Interviewer: The target is 4a-hydroxytetrahydrobiopterin dehydratase from Piscirickettsiaceae: MNERWKLKKKPASLEARFEFNDFEKLRAFLDELAEQADLLDHHPNISFGRGHASVIIYSNSEELTEIDYALAKGIDEGFHRVTAYLQGSES

The starting design is a 77-residue minibinder: SEEEIEEEVGDLPPGTAWVVVDRNGMRVYGPLNPPGYFYIRPPKPEEVSPEERRRLFRRMIERFLEIIEEILRLAAQ

In silico complex, binder last:
Amino acid sequence: MNERWKLKKKPASLEARFEFNDFEKLRAFLDELAEQADLLDHHPNISFGRGHASVIIYSNSEELTEIDYALAKGIDEGFHRVTAYLQGSES
Amino acid sequence: SEEEIEEEVGDLPPGTAWVVVDRNGMRVYGPLNPPGYFYIRPPKPEEVSPEERRRLFRRMIERFLEIIEEILRLAAQ
Repeated sequence: MNERWKLKKKPASLEARFEFNDFEKLRAFLDELAEQADLLDHHPNISFGRGHASVIIYSNSEELTEIDYALAKGIDEGFHRVTAYLQGSES
Repeated sequence: SEEEIEEEVGDLPPGTAWVVVDRNGMRVYGPLNPPGYFYIRPPKPEEVSPEERRRLFRRMIERFLEIIEEILRLAAQ
């Protein structure tokens, strides 16, 4: 997990903000996020607008667990895939 | 309830529209024309089955992408 994710305590959660330079990347990111959430059966709260998405992963217990960190890692990997892949295909 | 939802999301920026989905359907709160932000609370495990939760989560995302596209279209005028 990189520095993008902030740990919160009331309630226990992981919070991160992702920025995009176009709508296509935002759409692809949300699609990747949904896949990771479905795979782990752990779905985050999302806030998003024209050029950003903020993700809040709430723990199902009193403290953060392995599943919370796994979701954050999967979402991060999806972000990297989206930004690397779509930039390379623009030509 | 609406009161419980408002307490849960009370720290949202002004102009945020938020969406709640449960067994009673999809409800949208806040300004809709045009909102500055969208906030999605996925259905809780006790509200719907796991299969329905996955379906509704994706449906909420798709709906919001449609709304963002409309906002971008209007801003291009």

Where do they meet?

Designer: The binder's third strand pairs with a target strand running from Asn45 to Gly49. Its second helix covers the target's hydrophobic Phe23, Leu30, Leu33, Ile46 and Phe48, and sends arginines toward target Asp31, Asp38 and Asp41. All structures and binding outcomes here are computed predictions, not measurements. Each round edits the current lead, the best binder so far.

Interviewer: Round one puts asparagine in place of Pro35, a loop residue with no steady target contact, and valine in place of Tyr39, which hydrogen-bonds to target Asn45 and rests against it and Ser47. Any binding penalty?

Designer: None predicted, and no bonus either. Asn35 hydrogen-bonds to target Arg50, while Val39 keeps only target Ser47. Gain and loss may cancel, and neither edit is kept.

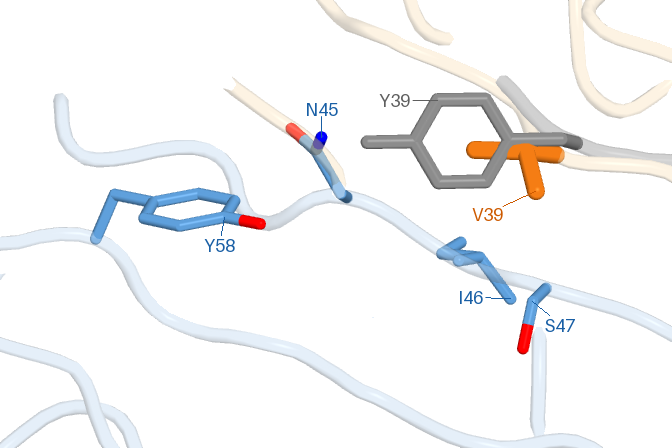
Valine in place of Tyr39 near target Asn45 and Ser47, with the old side chain gray, the new one orange and target residues blue. These views use one predicted model apiece and draw its polar contacts as dashes; the description keeps to bonds found in a majority of the models.

Interviewer: Round two pairs valine in place of Tyr39 with leucine in place of Ile68, a helix residue touching target Phe23, Phe48 and Gly49. Which direction does affinity move?

Designer: Nowhere; the prediction stays put. Leu68 meets the same partners, as suits a similar hydrophobic side chain, and Val39 again gives up target Asn45.

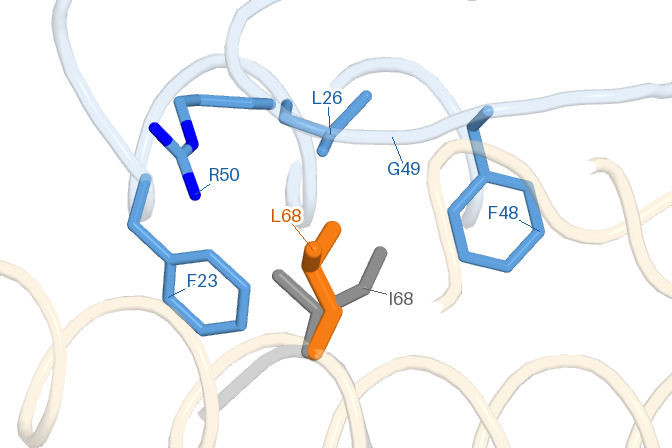
Leucine in place of Ile68, beside target Phe23, Phe48 and Gly49.

Interviewer: The binder's Arg54 lies against target Asp38 and forms a salt bridge with target Asp41. Could tyrosine in its place weaken the interaction?

Designer: Yes, it is predicted to weaken it greatly. No reliable bound arrangement emerges, but removing a positive charge beside those acids is a plausible cause.

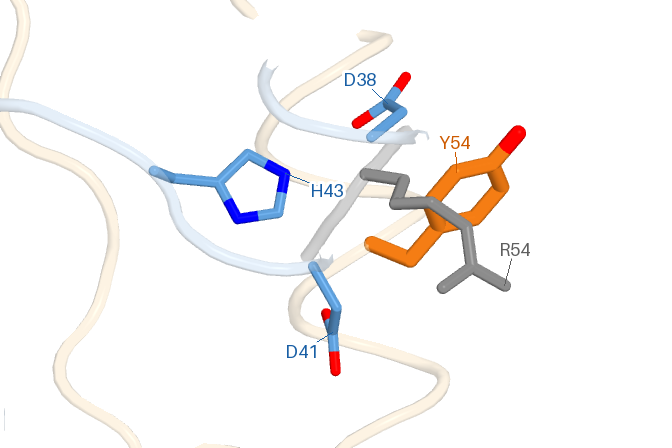
Tyrosine in place of Arg54, near target Asp38, Asp41 and His43.

Interviewer: Round four repeats tyrosine in place of Arg54 and adds isoleucine in place of Phe38, whose backbone hydrogen-bonds to target Ser47 and Phe48. Any penalty?

Designer: Yes, a predicted penalty, and the binder's placement is uncertain. Tyrosine alone does more harm, so the isoleucine cannot be blamed on this evidence.

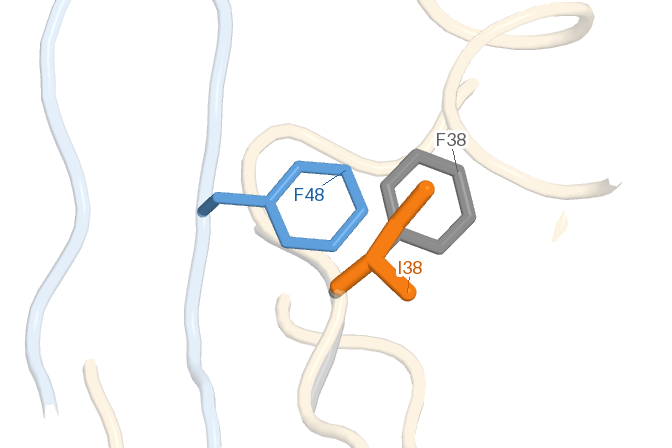
Isoleucine in place of Phe38, beside target Phe48.

Interviewer: Next come valine in place of that same Phe38 and serine in place of Arg58, which touches target Ala34 and forms salt bridges with target Asp31 and Asp38. Which way does affinity go?

Designer: Downward, in the prediction, with no dependable pose. Serine cannot supply those salt bridges, which may matter, though either edit could be responsible.

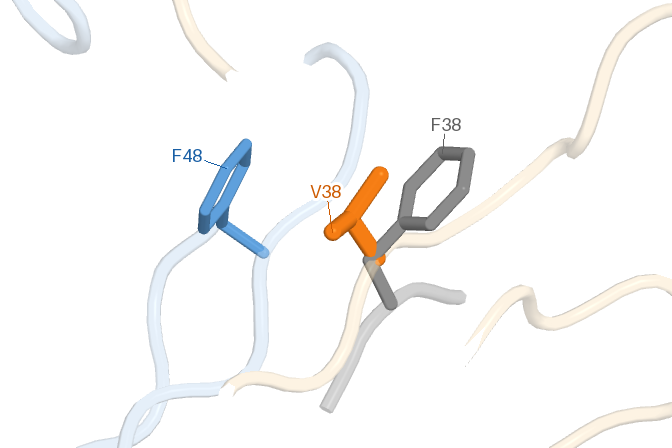
Valine in place of Phe38, beside target Phe48.

Interviewer: Round six has isoleucine in place of Tyr37, a strand residue against target His52, and leucine in place of Ile61, a helix residue against target Leu30 and Ile46. Could they weaken binding?

Designer: Unlikely; it is expected to stay similar. Both new side chains only graze their old partners, so some looseness seems tolerable here.

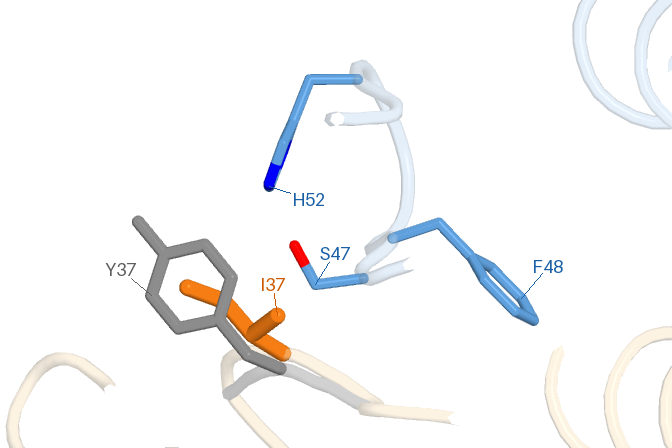
Isoleucine in place of Tyr37, near target Ser47, Phe48 and His52.

Interviewer: Round seven puts valine in place of both Phe57 and Ile71. The ring sits among target Leu33, Ala34, His43, Pro44 and Ile46, while Ile71 has no steady partner. Any binding cost?

Designer: Yes, a large predicted cost, and the complex cannot be placed with confidence. Valine is probably too short to fill the ring's space, although this pair doesn't separate the edits.

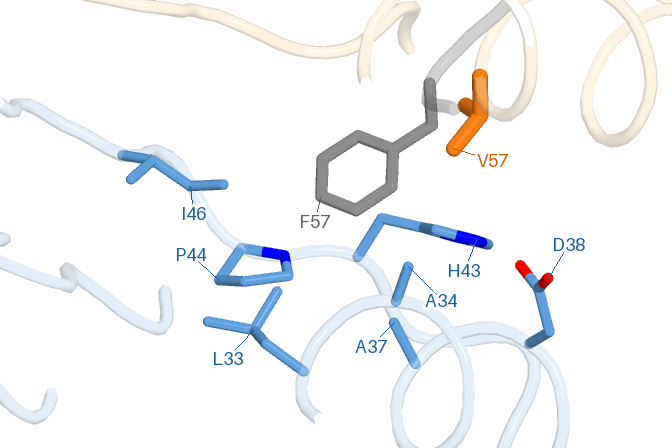
Valine in place of Phe57, laid onto the earlier design's pose near target Leu33, His43 and Ile46.

Interviewer: Tyr29, on the binder's second strand, makes no lasting target contact. Where does affinity move with histidine in its place?

Designer: Nowhere, as modelled. Histidine doesn't engage the target either, which probably explains it. The starting design is still the current lead.

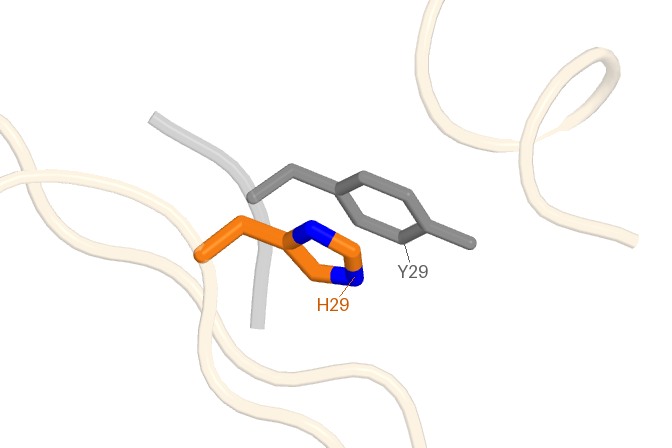
Histidine in place of Tyr29, with no target residue close enough to draw.

Interviewer: Round nine combines valine in place of Tyr37, the neighbour of target His52, with leucine in place of Ile68, over target Phe23, Phe48 and Gly49. Could that weaken the interaction?

Designer: Unlikely; it is predicted to strengthen it, and both edits enter the current lead. Val37 brushes the target strand and His52, Leu68 keeps the same partners, and binder Leu65 now reaches target Phe48. The helix may settle better, but Leu68 and that contact also appear in round two without a gain, so neither edit gets sole credit.

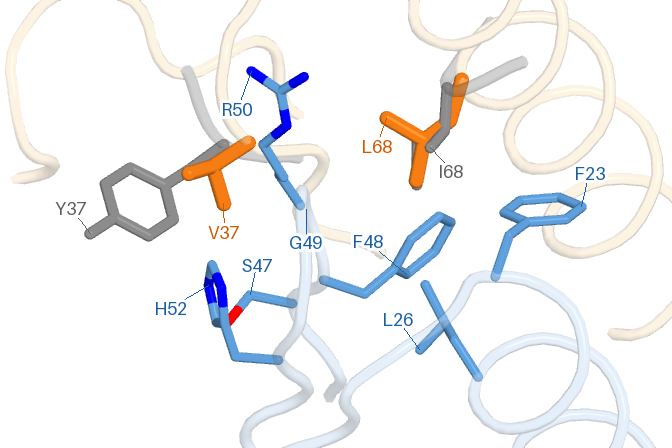
Leucine in place of Ile68 and valine in place of Tyr37, near target Phe23, Phe48 and His52.

Interviewer: Now take tryptophan in place of Phe57, currently touching target Leu33, Ala34, His43 and Pro44, and phenylalanine in place of Leu72, touching target Arg50. Any penalty?

Designer: Yes, a computed penalty. Both keep their partners and Trp57 adds target Ile46, but binder Ile40 and Ile61 lose their packing there. Extra bulk at either position may disturb the fit, though the contacts don't settle it.

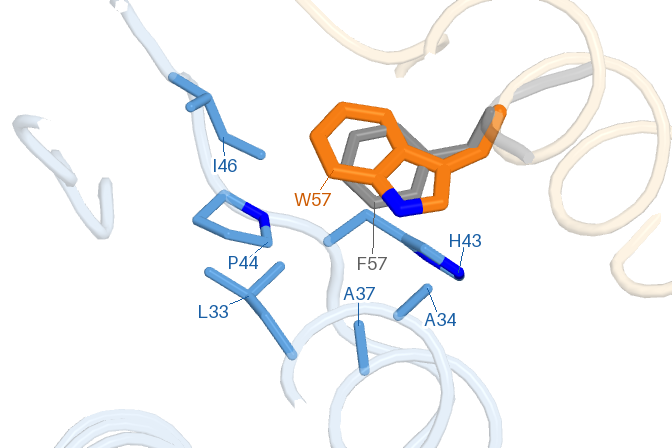
Tryptophan in place of Phe57, among target Leu33, His43, Pro44 and Ile46.

Interviewer: Which direction does affinity take with only valine in place of Phe57, in that same pocket?

Designer: Sharply downward, by prediction, leaving no trustworthy pose. This isolates position 57, and suggests the pocket needs a side chain large enough to span the target's helix and loop.

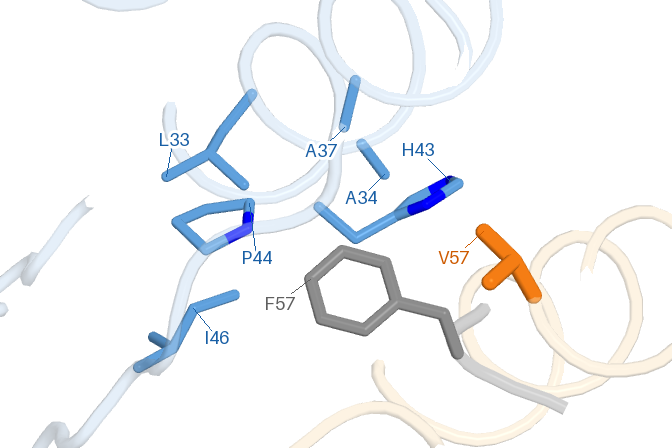
Valine in place of Phe57, among target Leu33, His43, Pro44 and Ile46.

Interviewer: Round twelve has isoleucine in place of Trp18, a first-strand residue without steady target contact, and valine in place of Gly36, a loop residue skimming target Phe48, Gly49 and Arg50. Could binding suffer?

Designer: Unlikely; modelled binding stays similar, so neither is kept. Ile18 remains off the interface and Val36 skims the same residues.

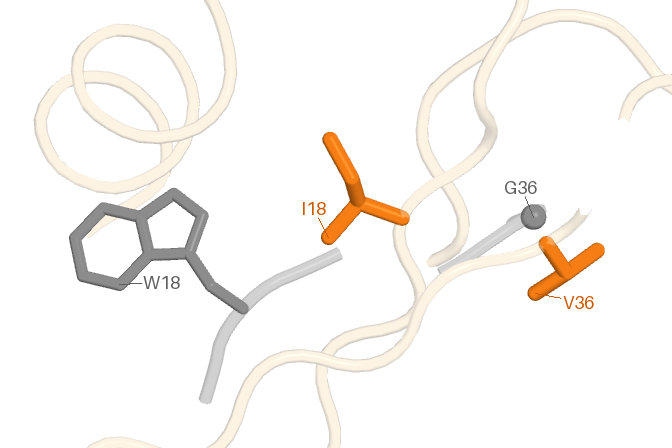
Valine in place of Gly36 and isoleucine in place of Trp18, with no target residue close enough to draw.

Interviewer: Next are glutamate in place of Arg41, which lightly touches target Asn45, and phenylalanine in place of Leu68, against target Phe23, Phe48 and Gly49. Any binding penalty?

Designer: Yes, one is predicted, and the bound geometry is unclear. The ring might crowd the target's phenylalanines, or the charge reversal might be unfavorable.

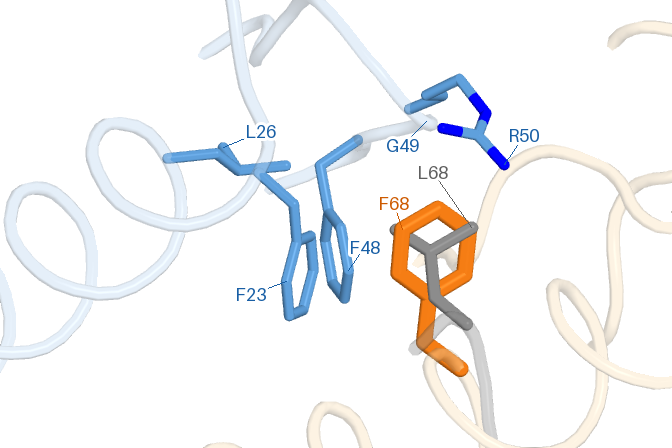
Phenylalanine in place of Leu68, near target Phe23, Phe48 and Gly49.

Interviewer: Round fourteen puts arginine in place of that same Leu68 and alanine in place of Leu65, which covers target Phe23, Leu26, Arg27, Leu30 and Phe48. Which way does affinity move?

Designer: Downward, as computed. Ala65 only grazes target Phe23 and Arg27, and Arg68 retains just Phe23. Binder Phe64 picks up target Phe23 and Leu30, but apparently cannot replace the leucines' hydrophobic cover.

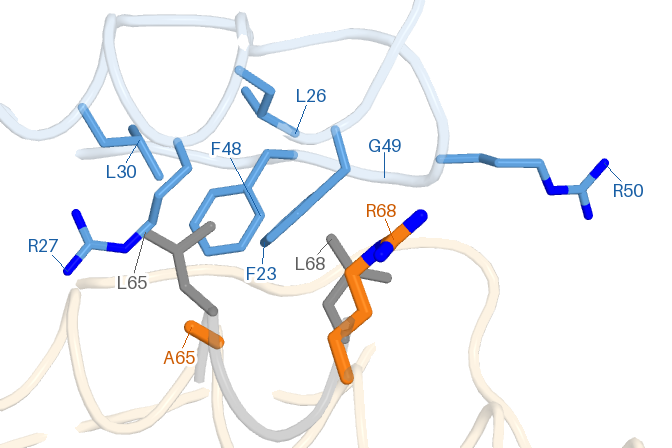
Alanine in place of Leu65 and arginine in place of Leu68, near target Phe23, Leu30 and Phe48.

Interviewer: Round fifteen has asparagine in place of Pro35, still without a steady partner, and glycine in place of Phe64, which only brushes target Phe48 in the current lead. Could they weaken the interaction?

Designer: Unlikely; they are expected to strengthen it, and both are carried forward. Asn35 hydrogen-bonds to target Arg50, Gly64 stays marginal, and binder Val37 takes over from Tyr39 against target Ser47. The hydrogen bond may help, but it brings no net gain in round one. Glycine usually destabilizes helices, and the contacts don't explain its part.

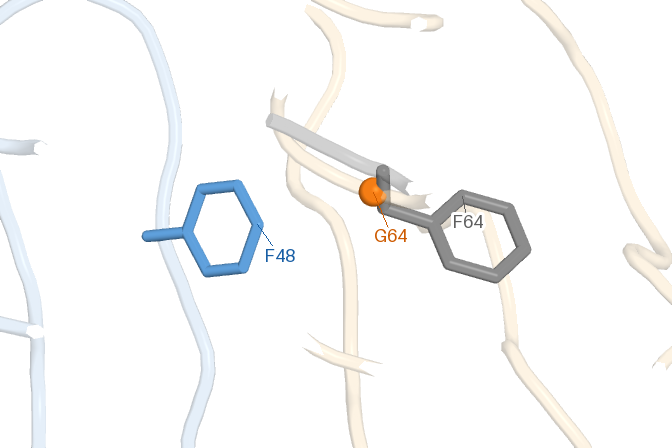
Glycine in place of Phe64, near target Phe48.

Interviewer: Binder Val37 now rests on target Ser47 and His52. Any penalty from threonine in its place?

Designer: None predicted, nor any bonus, so valine stays. Thr37 keeps target His52 and trades Ser47 for Phe48; its similar branched shape probably serves equally well.

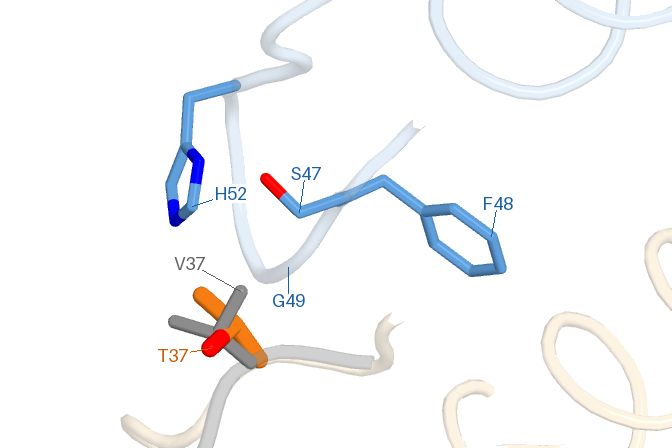
Threonine in place of Val37, near target Ser47, Phe48 and His52.

Interviewer: Binder Gly36 has only faint contact with target Phe48 and Gly49. Where does affinity go with valine in its place, on its own?

Designer: Upward, in the prediction, and it joins the current lead. Val36 lightly meets those residues and target Arg50, while binder Tyr39 gains target Ile46 and Ser47, and Val37 leaves Ser47. Valine may restrain the loop and reseat the strand. Round twelve shows no gain with it alongside Ile18 on an earlier lead, so the benefit seems to depend on context.

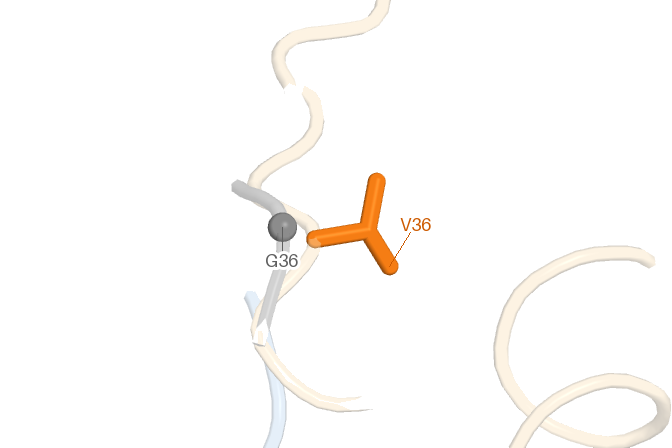
Valine in place of Gly36, with no target residue close enough to draw.

Interviewer: Which design comes out best overall?

Designer: That one, with Asn35, Val36, Val37, Gly64 and Leu68. It is predicted to bind far better than the start: SEEEIEEEVGDLPPGTAWVVVDRNGMRVYGPLNPNVVFYIRPPKPEEVSPEERRRLFRRMIERGLEILEEILRLAAQ

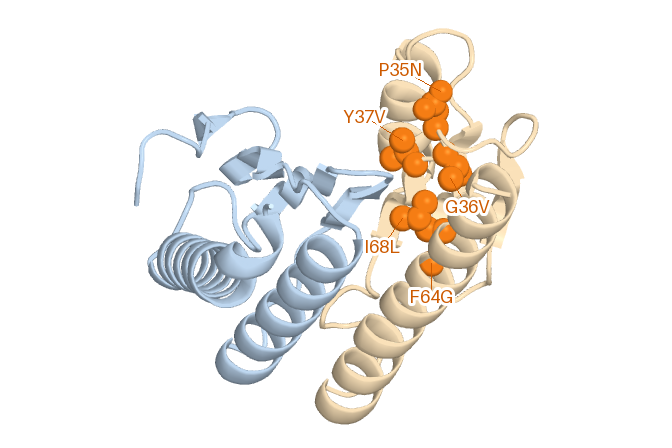
The whole final complex, target pale blue and binder pale orange, with side chains that differ from the start as orange spheres.

Interviewer: What does this target want from a binder?

Designer: The predictions favor a paired strand beside a hydrophobic helix face. Binder Phe38 and Ile40 make backbone hydrogen bonds with target Phe48 and Ile46, and binder Pro42 lies over target His43, Pro44 and Asn45. Binder Tyr39 hydrogen-bonds to target Asn45, though valine is tolerated in the pairs tried.

On the binder's helix, they favor phenylalanine at 57 and medium aliphatic side chains at 61, 65 and 68, covering target Phe23, Leu30, Ile46 and Phe48. Binder arginines at 53, 54 and 58 complement the acidic patch around target Asp38 and Asp41. Leading into the binder's strand, the favored combination is asparagine at 35, reaching target Arg50, with small branched residues at 36 and 37.

The clearest things to avoid are valine at 57 and tyrosine at 54, each a large predicted loss alone. With less certainty, because the edits come in pairs, the predictions also disfavor enlarging 57 and 72 together, shrinking Leu65, putting a ring or charge at 68, and removing the positive charge at 41 or 58.